# A nanobody against a copper-binding protein from Sulfitobacter sabulilitoris

A methionine on a surface loop marked this site on the target, a copper-binding protein from Sulfitobacter sabulilitoris. Neighbouring loops contributed a leucine and a histidine, giving a partly hydrophobic patch among polar groups. The binder was a 113-residue nanobody, numbered here sequentially along its chain. All structures and binding effects were computed, not measured, and may be mistaken.

Target sequence: MMVLRATTALGSRKTGACPMLMITRRSAVLAPLAAVFVPTPARSALRHEVVIRNMAFQPASLSIRPGDSVTWVNRGLSRHTVTGTQGRWNTGVLPPGSAATVTFTELGTHAYFCSIHPSMKGRIIVN

Starting nanobody: DVQLVESGGGLVQPGGSLRLSCAASESIAGIDNLAWYRQGPGEQRELVAVIASGGGTDYADSVKGRFTISRDNAKNMVYLLMSNLRPEDTAVYYCNREGYSPWGQGTQVTVSS

In silico complex, binder last:
């Protein structure tokens, strides 16, 4: 699914973000023995590219991870759209030379097509 | 409203050639993209070739190297030269500007032995 995330760098993390460090006073009590994992390094979201040319999406099938984004770049001579098959997202019209980016967070297959040229189809597989 | 009338279709053997014509009811010199589409039995209409007013062309992968689109602005004509035809090229072929309605009647191309 397309997810438009307004950045929320606001103070909404009031403190939740700081593991607060009550740390300064860790005395006494046996800390709960939560399964302590060595933290896995946070994976940075990746940006993938799909090129629109020759009346096709290239690649037509692309596998990504949740949170990654996909940029469609129109390198053909015609106008195109990238329209989710269920109608839940749409890049709008992409003139020659333009591009659009969609971020995917839900697992599964996100089929899409060009609404101007409906036989042009593709899919994003979020694993 | 420009009207586009397709002609030149017919029955042809595999490997054969055919040239389709598209006659416009008014000048096409100011019309940017003109295109040929096709619709096979039970299939959705698909874009096969486009030509811009400046002469640039683009083709679907399935026809690239076999089909050639051209336009003659002085005669208000768009052409599709199809060579090395295959049975899967069998379709009704339509000429249109950027896929806008209305569509013409099209011209039938049948590739069969």
């Amino acid at each position: 699914m397309m997810v438009l995330r307004a950045t929320t760098a606001l103070g909404s993390r009031k403190t939740g973000a700081c593991p607060m460090l009550m740390i300064t006073r860790r005395s006494a009590v046996l800390a709960p023995l939560a399964a302590v994992f060595v933290p896995t390094p946070a994976r940075s979201a990746l940006r993938h590219e799909v090129v629109i040319r020759n009346m096709a999406f290239q690649p037509a099938s692309l596998s990504i991870r949740p949170g990654d984004s996909v940029t469609w770049v129109n390198r053909g001579l015609s106008r195109h759209t990238v329209t989710g098959t269920q109608g839940r997202w749409n890049t709008g019209v992409l003139p020659p030379g333009s591009a659009a980016t969609v971020t995917f967070t839900e697992l599964g297959t996100h089929a899409y097509f060009c609404s101007i040229h409906p036989s042009m189809k593709g899919r994003i597989i979020v694993n | 409203d420009v009207q586009l009338v397709e002609s030149g279709g017919g029955l042809v053997q595999p490997g054969g050639s055919l040239r389709l014509s598209c006659a416009a009811s008014e000048s096409i010199a100011g019309i940017d993209n003109l295109a040929w589409y096709r619709q096979g039995p039970g299939e959705q209409r698909e874009l096969v070739a486009v030509i811009a007013s400046g002469g640039g062309t683009d083709y679907a992968d399935s026809v690239k190297g076999r089909f050639t689109i051209s336009r003659d602005n002085a005669k208000n004509m768009v052409y599709l030269l199809m060579s090395n035809l295959r049975p899967e090229d069998t379709a009704v072929y339509y000429c249109n500007r950027e896929g806008y309605s209305p569509w013409g009647q099209g011209t039938q191309v049948t590739v069969s032995s």

Initially, the nanobody's Leu47, Val50, Asp58 and Ala60 lay against target Met55, with Leu47 also reaching His117 and Asp58 reaching Leu77. Framework Gln44 rested on target Pro118, while Asp61 and Lys64 hydrogen-bonded to target Asn54. Asn33 in CDR1 bonded to the target's Leu77 backbone, and Tyr100 in CDR3 to its Arg79. Every mutation below was in the nanobody, made on the running best and judged against it.

## Variant 1

p.Tyr59Phe/p.Gly99Tyr was expected to be a stronger binder and became the running best. In CDR3, Gly99 had made no lasting contact, whereas Tyr99 lay against target Arg79 and Ile116 and hydrogen-bonded to the Arg79 backbone. In CDR2, Phe59 only grazed target Asn54 and Met55, as the tyrosine had, and Asp58 lost its packing on that methionine. The added aromatic surface plausibly helped, though neither mutation was tested alone.

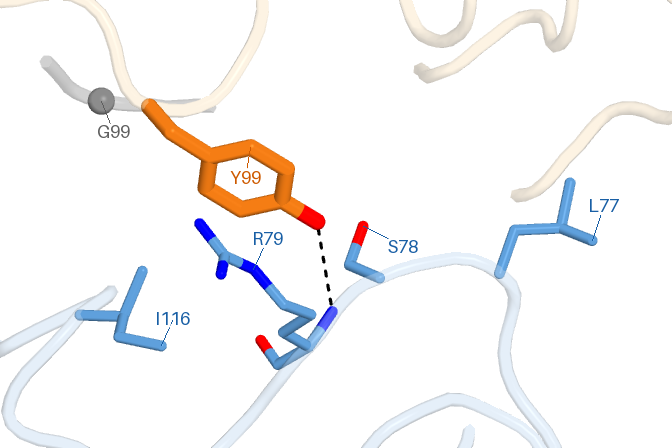
p.Gly99Tyr near target Arg79 and Ile116, with the old side chain gray, the new one orange and target residues blue. Throughout, dashed lines are the polar contacts of just the one model drawn; the text follows the consensus of the predictions, so the two can differ.

## Variant 2

p.Asn33Gln/p.Asp58Glu/p.Phe59Gly/p.Tyr99Asn was expected to hurt badly, and no reliable binding pose emerged. It lengthened both Asn33 and Asp58, which had bonded to the target's Leu77 backbone, and removed the rings at 59 and 99. The responsibility could not be divided among them.

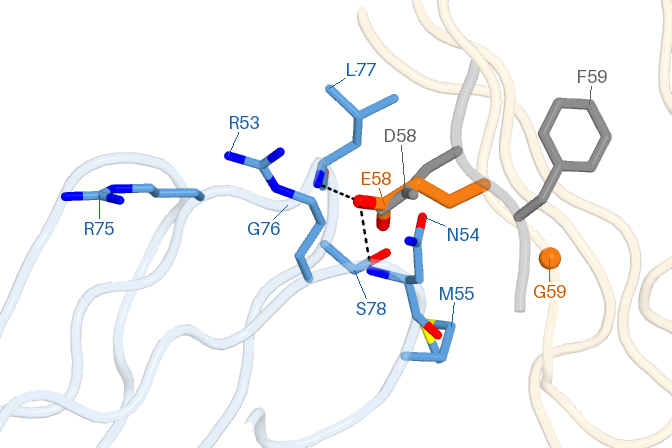
p.Asp58Glu/p.Phe59Gly near target Asn54, Met55 and Leu77.

## Variant 3

p.Gly30Ser/p.Asp58Glu/p.Tyr100Ser/p.Ser101Gly was expected to help, and took over as the running best. Asp58 had engaged only target Leu77. Glu58, one methylene longer, hydrogen-bonded to the backbones of target Asn54 and Leu77 and lay against both residues, as well as Met55 and Gly76.

Elsewhere, Gln44 gained packing on target Ser119 and a hydrogen bond to Lys121, Val50 settled against target Met55, and Asp61 lost a backbone hydrogen bond to target Asn54. Positions 30, 100 and 101 had no persistent contact just before or after the change. Glutamate's ability to bridge two loops was therefore the likeliest explanation, although variant 2 showed that it was no guarantee.

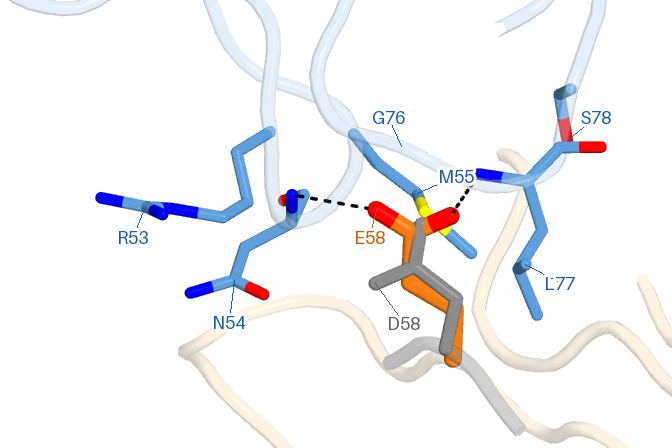
p.Asp58Glu near target Asn54, Met55, Gly76 and Leu77.

## Variant 4

With p.Glu58Asp/p.Phe59Tyr/p.Tyr99Gly/p.Gly101Ser, a much weaker binder was expected, and its placement was uncertain. All four were reversions, removing the bridging glutamate and the ring beside target Arg79. The starting design had managed with these residues, but it also had Tyr100 bonded to that arginine, and Ser100 may have been unable to substitute.

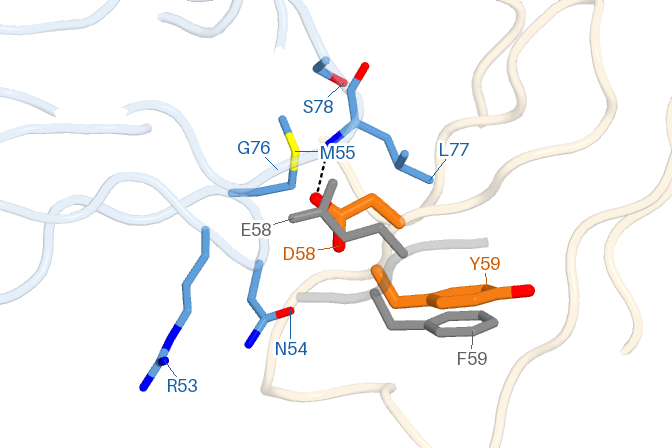
p.Glu58Asp/p.Phe59Tyr near target Asn54, Met55 and Leu77.

## Variant 5

p.Val50Thr/p.Glu58Arg/p.Phe59Tyr/p.Tyr99Phe was expected to be a far weaker binder, with no dependable pose. Threonine put a hydroxyl where Val50 in CDR2 had met target Met55. Arginine replaced the backbone-binding carboxylate of Glu58 with a larger, positive hydrogen-bond donor. Either could have been a mismatch.

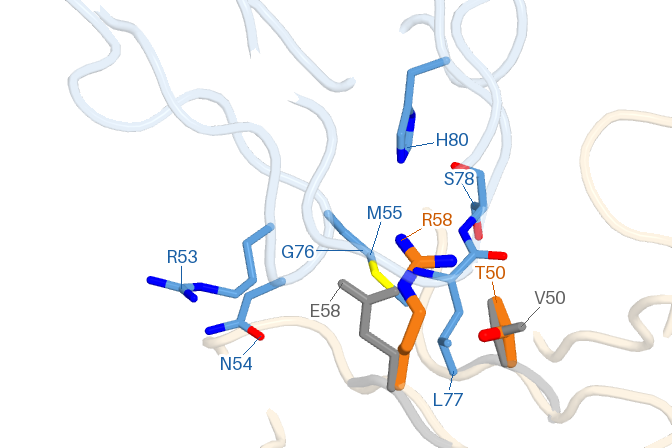
p.Glu58Arg/p.Val50Thr, laid onto the earlier pose, near target Asn54, Met55 and Leu77.

## Variant 6

p.Ala29Ser/p.Ile31Leu/p.Ala52Asp/p.Phe59Tyr was expected to hurt severely and left the complex poorly defined. Positions 29, 31 and 52 had made no sustained target contact, and Phe59 only brushed target Asn54 and Met55. The contacts did not explain the loss.

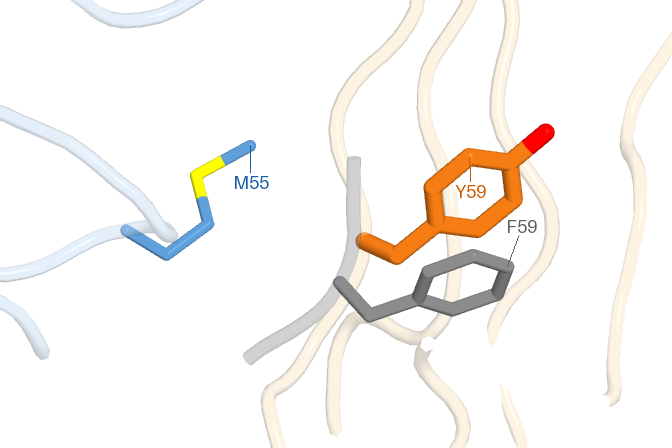
p.Phe59Tyr near target Met55.

## Variant 7

A far weaker binder was expected from p.Val50Asn/p.Glu58Tyr/p.Glu98Leu/p.Tyr99Gln, which could not be placed with confidence. In the running best, Glu98 in CDR3 hydrogen-bonded to target Ser78 and His117, something a leucine side chain could not do. The variant also made position 50 polar beside target Met55 and replaced Glu58 and Tyr99, disturbing much of the interface at once.

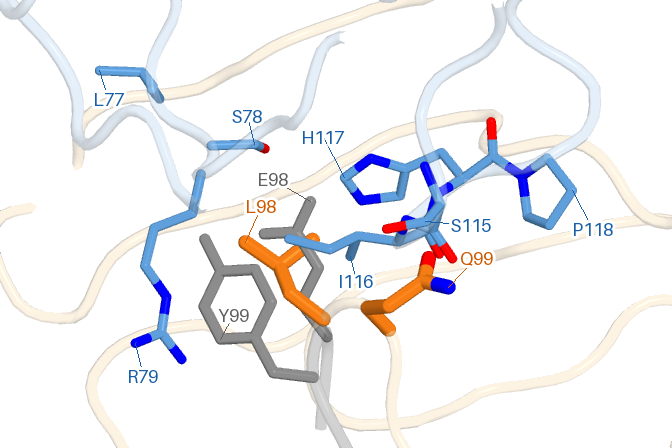
p.Tyr99Gln/p.Glu98Leu, laid onto the earlier pose, near target Ser78, Arg79, Ile116 and His117.

## Variant 8

p.Glu58Asp/p.Phe59Tyr/p.Tyr99Gly/p.Ser100Arg was expected to hurt greatly, again without a trustworthy pose. It shared three reversions with variant 4, shortening the acid at 58 and removing the side chain at 99. Arginine in place of the non-contacting Ser100 did not rescue that combination.

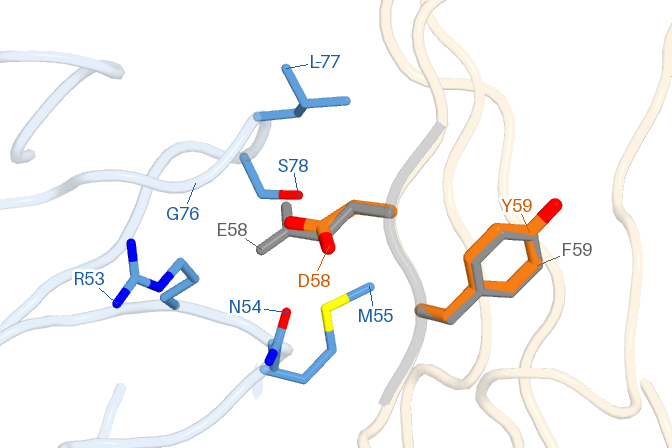
p.Glu58Asp/p.Phe59Tyr, laid onto the earlier pose, near target Asn54, Met55 and Leu77.

## Variant 9

p.Asn33Gly/p.Glu58Tyr/p.Phe59Ser/p.Glu98Gly was expected to be a much weaker binder, its orientation unresolved. Asn33 and Glu58 had bonded to the target's Leu77 backbone, and Glu98 to its Ser78 and His117. Two glycines and a bulky ring probably could not reproduce this polar network.

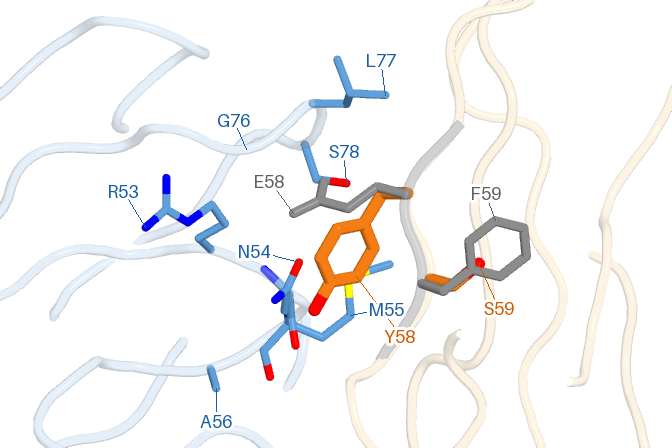
p.Glu58Tyr/p.Phe59Ser, laid onto the earlier pose, near target Asn54, Met55 and Leu77.

## Variant 10

For p.Val50Pro/p.Gly56Ile/p.Phe59His/p.Tyr99Arg, the expectation was much weaker binding, with no convincing pose. Proline could have distorted the backbone facing target Met55, and isoleucine added branched bulk where Gly56 in CDR2 had skimmed target Leu77. Arg99 also introduced positive charge where the tyrosine had met target Arg79, a possible repulsion.

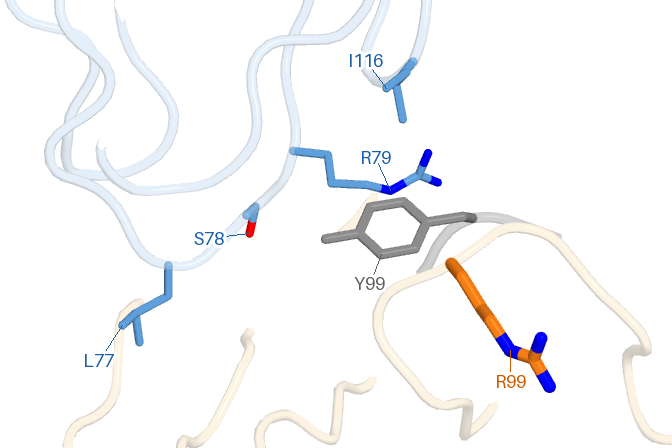
p.Tyr99Arg near target Arg79 and Ile116.

## Variant 11

p.Val50Thr/p.Phe59Tyr was expected to hurt badly, leaving no well-defined complex. The chemistry changed little: Val50 traded a methyl for a hydroxyl, and Phe59 gained a hydroxyl. Since Val50 lay directly against target Met55, polarity there was a reasonable suspect. However, Tyr59 had appeared in several unfavourable variants and could not be excluded.

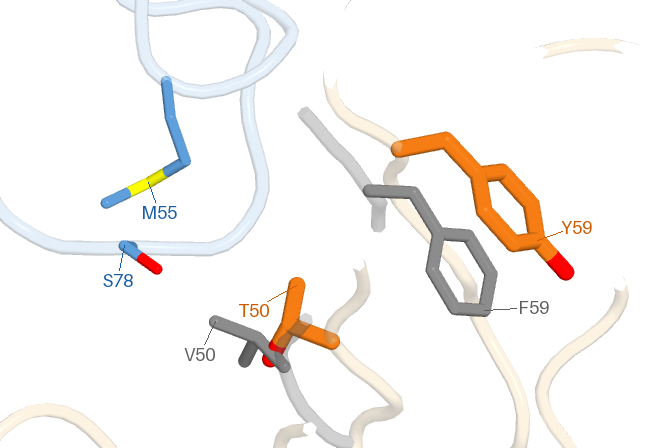
p.Val50Thr/p.Phe59Tyr near target Met55 and Ser78.

## Variant 12

p.Gly56Phe/p.Glu58Asp was expected to be a far weaker binder and yielded no credible pose. Both positions faced target Leu77. A phenyl ring may have crowded that residue, while the shorter acid probably gave up glutamate's reach to the target's Asn54 backbone.

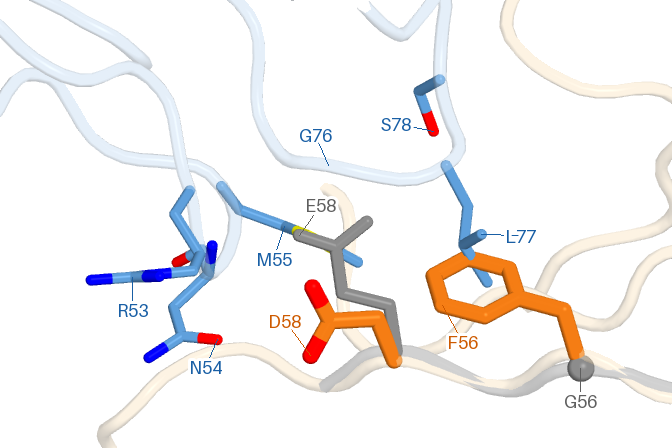
p.Glu58Asp/p.Gly56Phe, laid onto the earlier pose, near target Asn54, Gly76 and Leu77.

## Variant 13

p.Ile31Leu/p.Phe59Tyr/p.Glu98Asp/p.Tyr99Glu was expected to hurt severely, and the binding mode became uncertain. Asp98 kept the charge of Glu98 but may have fallen short of target Ser78 and His117. Glu99 removed the ring beside target Arg79 and Ile116, though its separate effect could not be read from this combination.

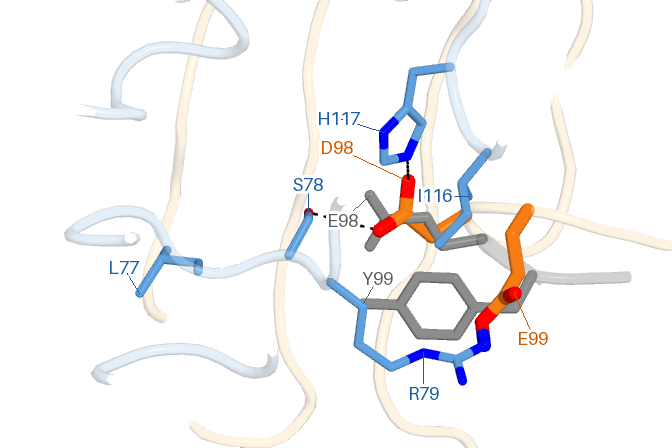
p.Glu98Asp/p.Tyr99Glu near target Ser78, Arg79, Ile116 and His117.

## Variant 14

Much weaker binding was expected of p.Asn33Tyr/p.Gly56Val/p.Glu58His/p.Glu98Asn, for which no firm pose was found. Three positions bordering target Leu77, namely 33, 56 and 58, acquired rings or branching and may have crowded it. Asn98 was also shorter than the glutamate that had reached target Ser78, and lacked its charge.

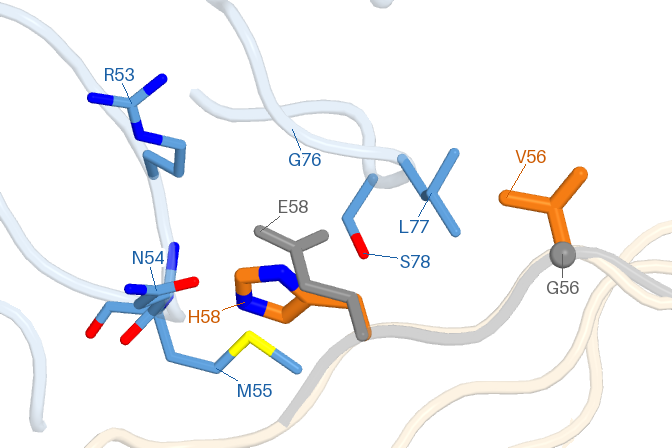
p.Glu58His/p.Gly56Val, laid onto the earlier pose, near target Asn54, Met55 and Leu77.

## Variant 15

p.Thr57Pro/p.Phe59Tyr/p.Glu98Asn/p.Tyr99Glu was expected to be a much weaker binder, with doubtful placement. Thr57 had only glanced target Leu77, but proline could have reshaped CDR2 immediately before Glu58. As in variant 13, shortening residue 98 put its hydrogen bonds at risk, alongside the same mutations at 59 and 99.

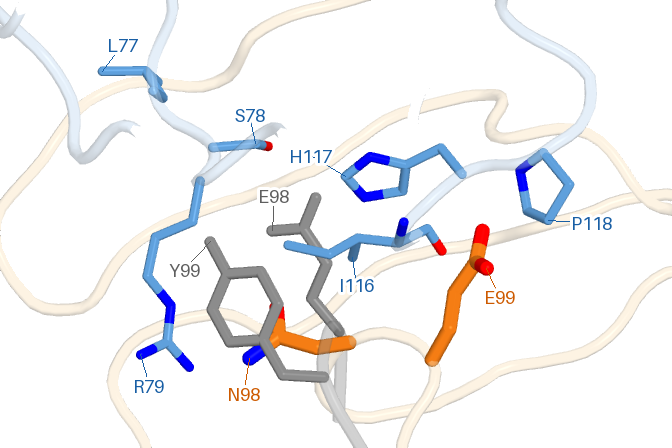
p.Tyr99Glu/p.Glu98Asn, laid onto the earlier pose, near target Ser78, Arg79 and His117.

## Variant 16

p.Val50Leu/p.Gly56Met/p.Glu58Asp/p.Tyr99Phe was expected to hurt greatly and produced no reliable complex. Leu50 and Met56 offered more hydrophobic surface toward target Met55 and Leu77, respectively, but may not have fitted. The accompanying loss of Glu58 prevented any clean conclusion about their size.

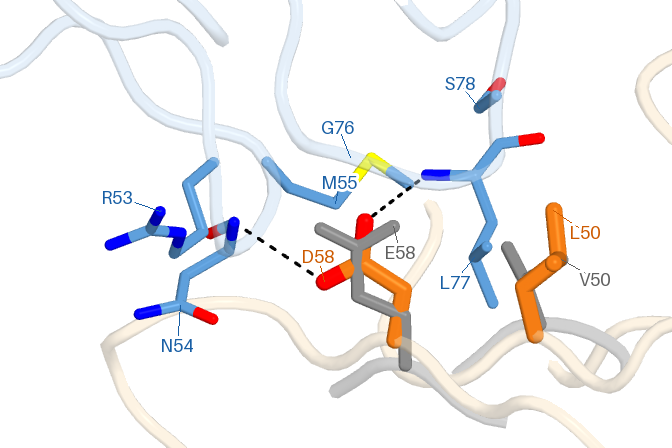
p.Glu58Asp/p.Val50Leu near target Asn54, Met55 and Leu77.

## Variant 17

p.Ala52Asn/p.Gly54Glu/p.Gly56Ala/p.Tyr99Glu was expected to be a stronger binder and became the running best. Where Gly56 had skimmed target Leu77, Ala56 packed against it, and Asn52 newly brushed the same leucine. The nanobody's position 54 remained without lasting contact. Gln44 gained packing on target Pro118, while Glu98 lost its bond to target His117 but kept the one to Ser78.

Glu99 retained none of the tyrosine's contacts with target Arg79 and Ile116, so these were dispensable here. That also suggested that Glu99 alone had not caused the losses in variants 13 and 15. A methyl group fitting against the leucine was a plausible source of the gain, but was not isolated.

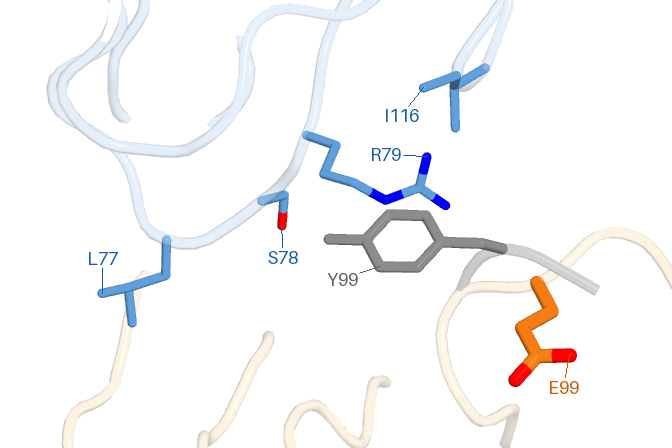
p.Tyr99Glu near target Arg79 and Ile116.

## Variant 18

p.Asn33His/p.Val50Thr/p.Phe59Pro/p.Glu98Tyr was expected to hurt badly, with no secure pose. Rings replaced Asn33 and Glu98, the hydrogen-bonding partners of target Leu77 and Ser78. A hydroxyl again faced target Met55, and proline constrained the backbone next to Glu58. Any of these could have contributed.

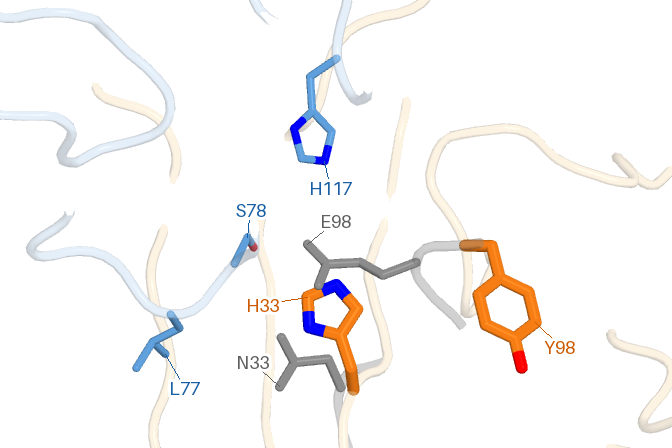
p.Asn33His/p.Glu98Tyr, laid onto the earlier pose, near target Leu77, Ser78 and His117.

## Variant 19

From p.Asn52Asp/p.Glu58Lys, a far weaker binder was expected, and its position on the target was unsettled. Lysine's amine could not accept hydrogen bonds as the Glu58 carboxylate could, probably breaking the bridge between target Asn54 and Leu77. Asp52, also present in variant 6, added charge near that leucine and may have shared the blame.

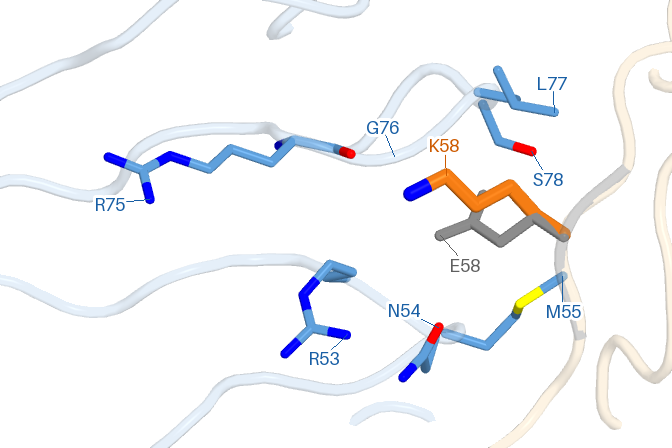
p.Glu58Lys, laid onto the earlier pose, near target Asn54, Met55 and Leu77.

## What the predictions favoured

The best design overall was variant 17, which built on variants 1 and 3. It was expected to be a much stronger binder than the start, although its modelled interface was only moderately certain.

Final nanobody: DVQLVESGGGLVQPGGSLRLSCAASESIASIDNLAWYRQGPGEQRELVAVINSEGATEFADSVKGRFTISRDNAKNMVYLLMSNLRPEDTAVYYCNREESGPWGQGTQVTVSS

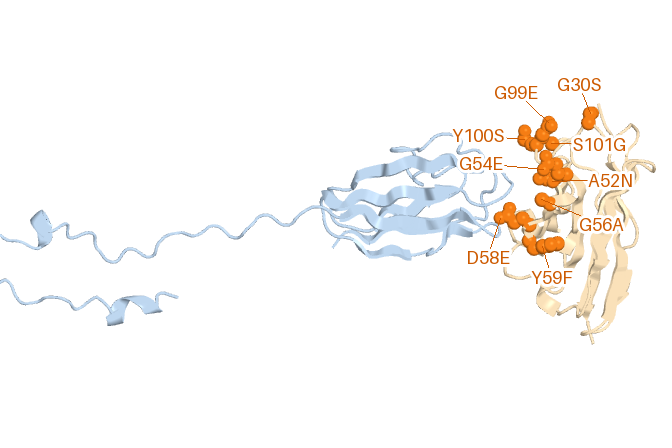
The final complex, with the target pale blue, the nanobody pale orange and side chains differing from the start as orange spheres.

The predictions favoured a binder that covered target Met55 and Leu77 with modest hydrophobic side chains: Leu47 and Val50 on the methionine, and Ala56 on the leucine. They favoured glutamate at nanobody position 58, long enough to bond to the backbones of target Asn54 and Leu77 while lying across Met55 and Gly76.

Around this centre, the preferred designs kept Asn33 bonded to the target's Leu77 backbone and Glu98 to its Ser78. The framework mattered to the modelled interface too, with Asp61 engaging target Asn54, Leu47 touching His117, and Gln44 meeting Pro118, Ser119 and Lys121. Phe59 persisted through every improvement for reasons its light contacts did not reveal, whereas position 99 needed no ring in the final design.

The predictions disfavoured polar residues at nanobody position 50, anything bulkier than alanine at 56, shorter, aromatic or positive replacements for Glu58, and changes to Asn33 or Glu98. Each was seen only in combination with other mutations, so these preferences remained inferences.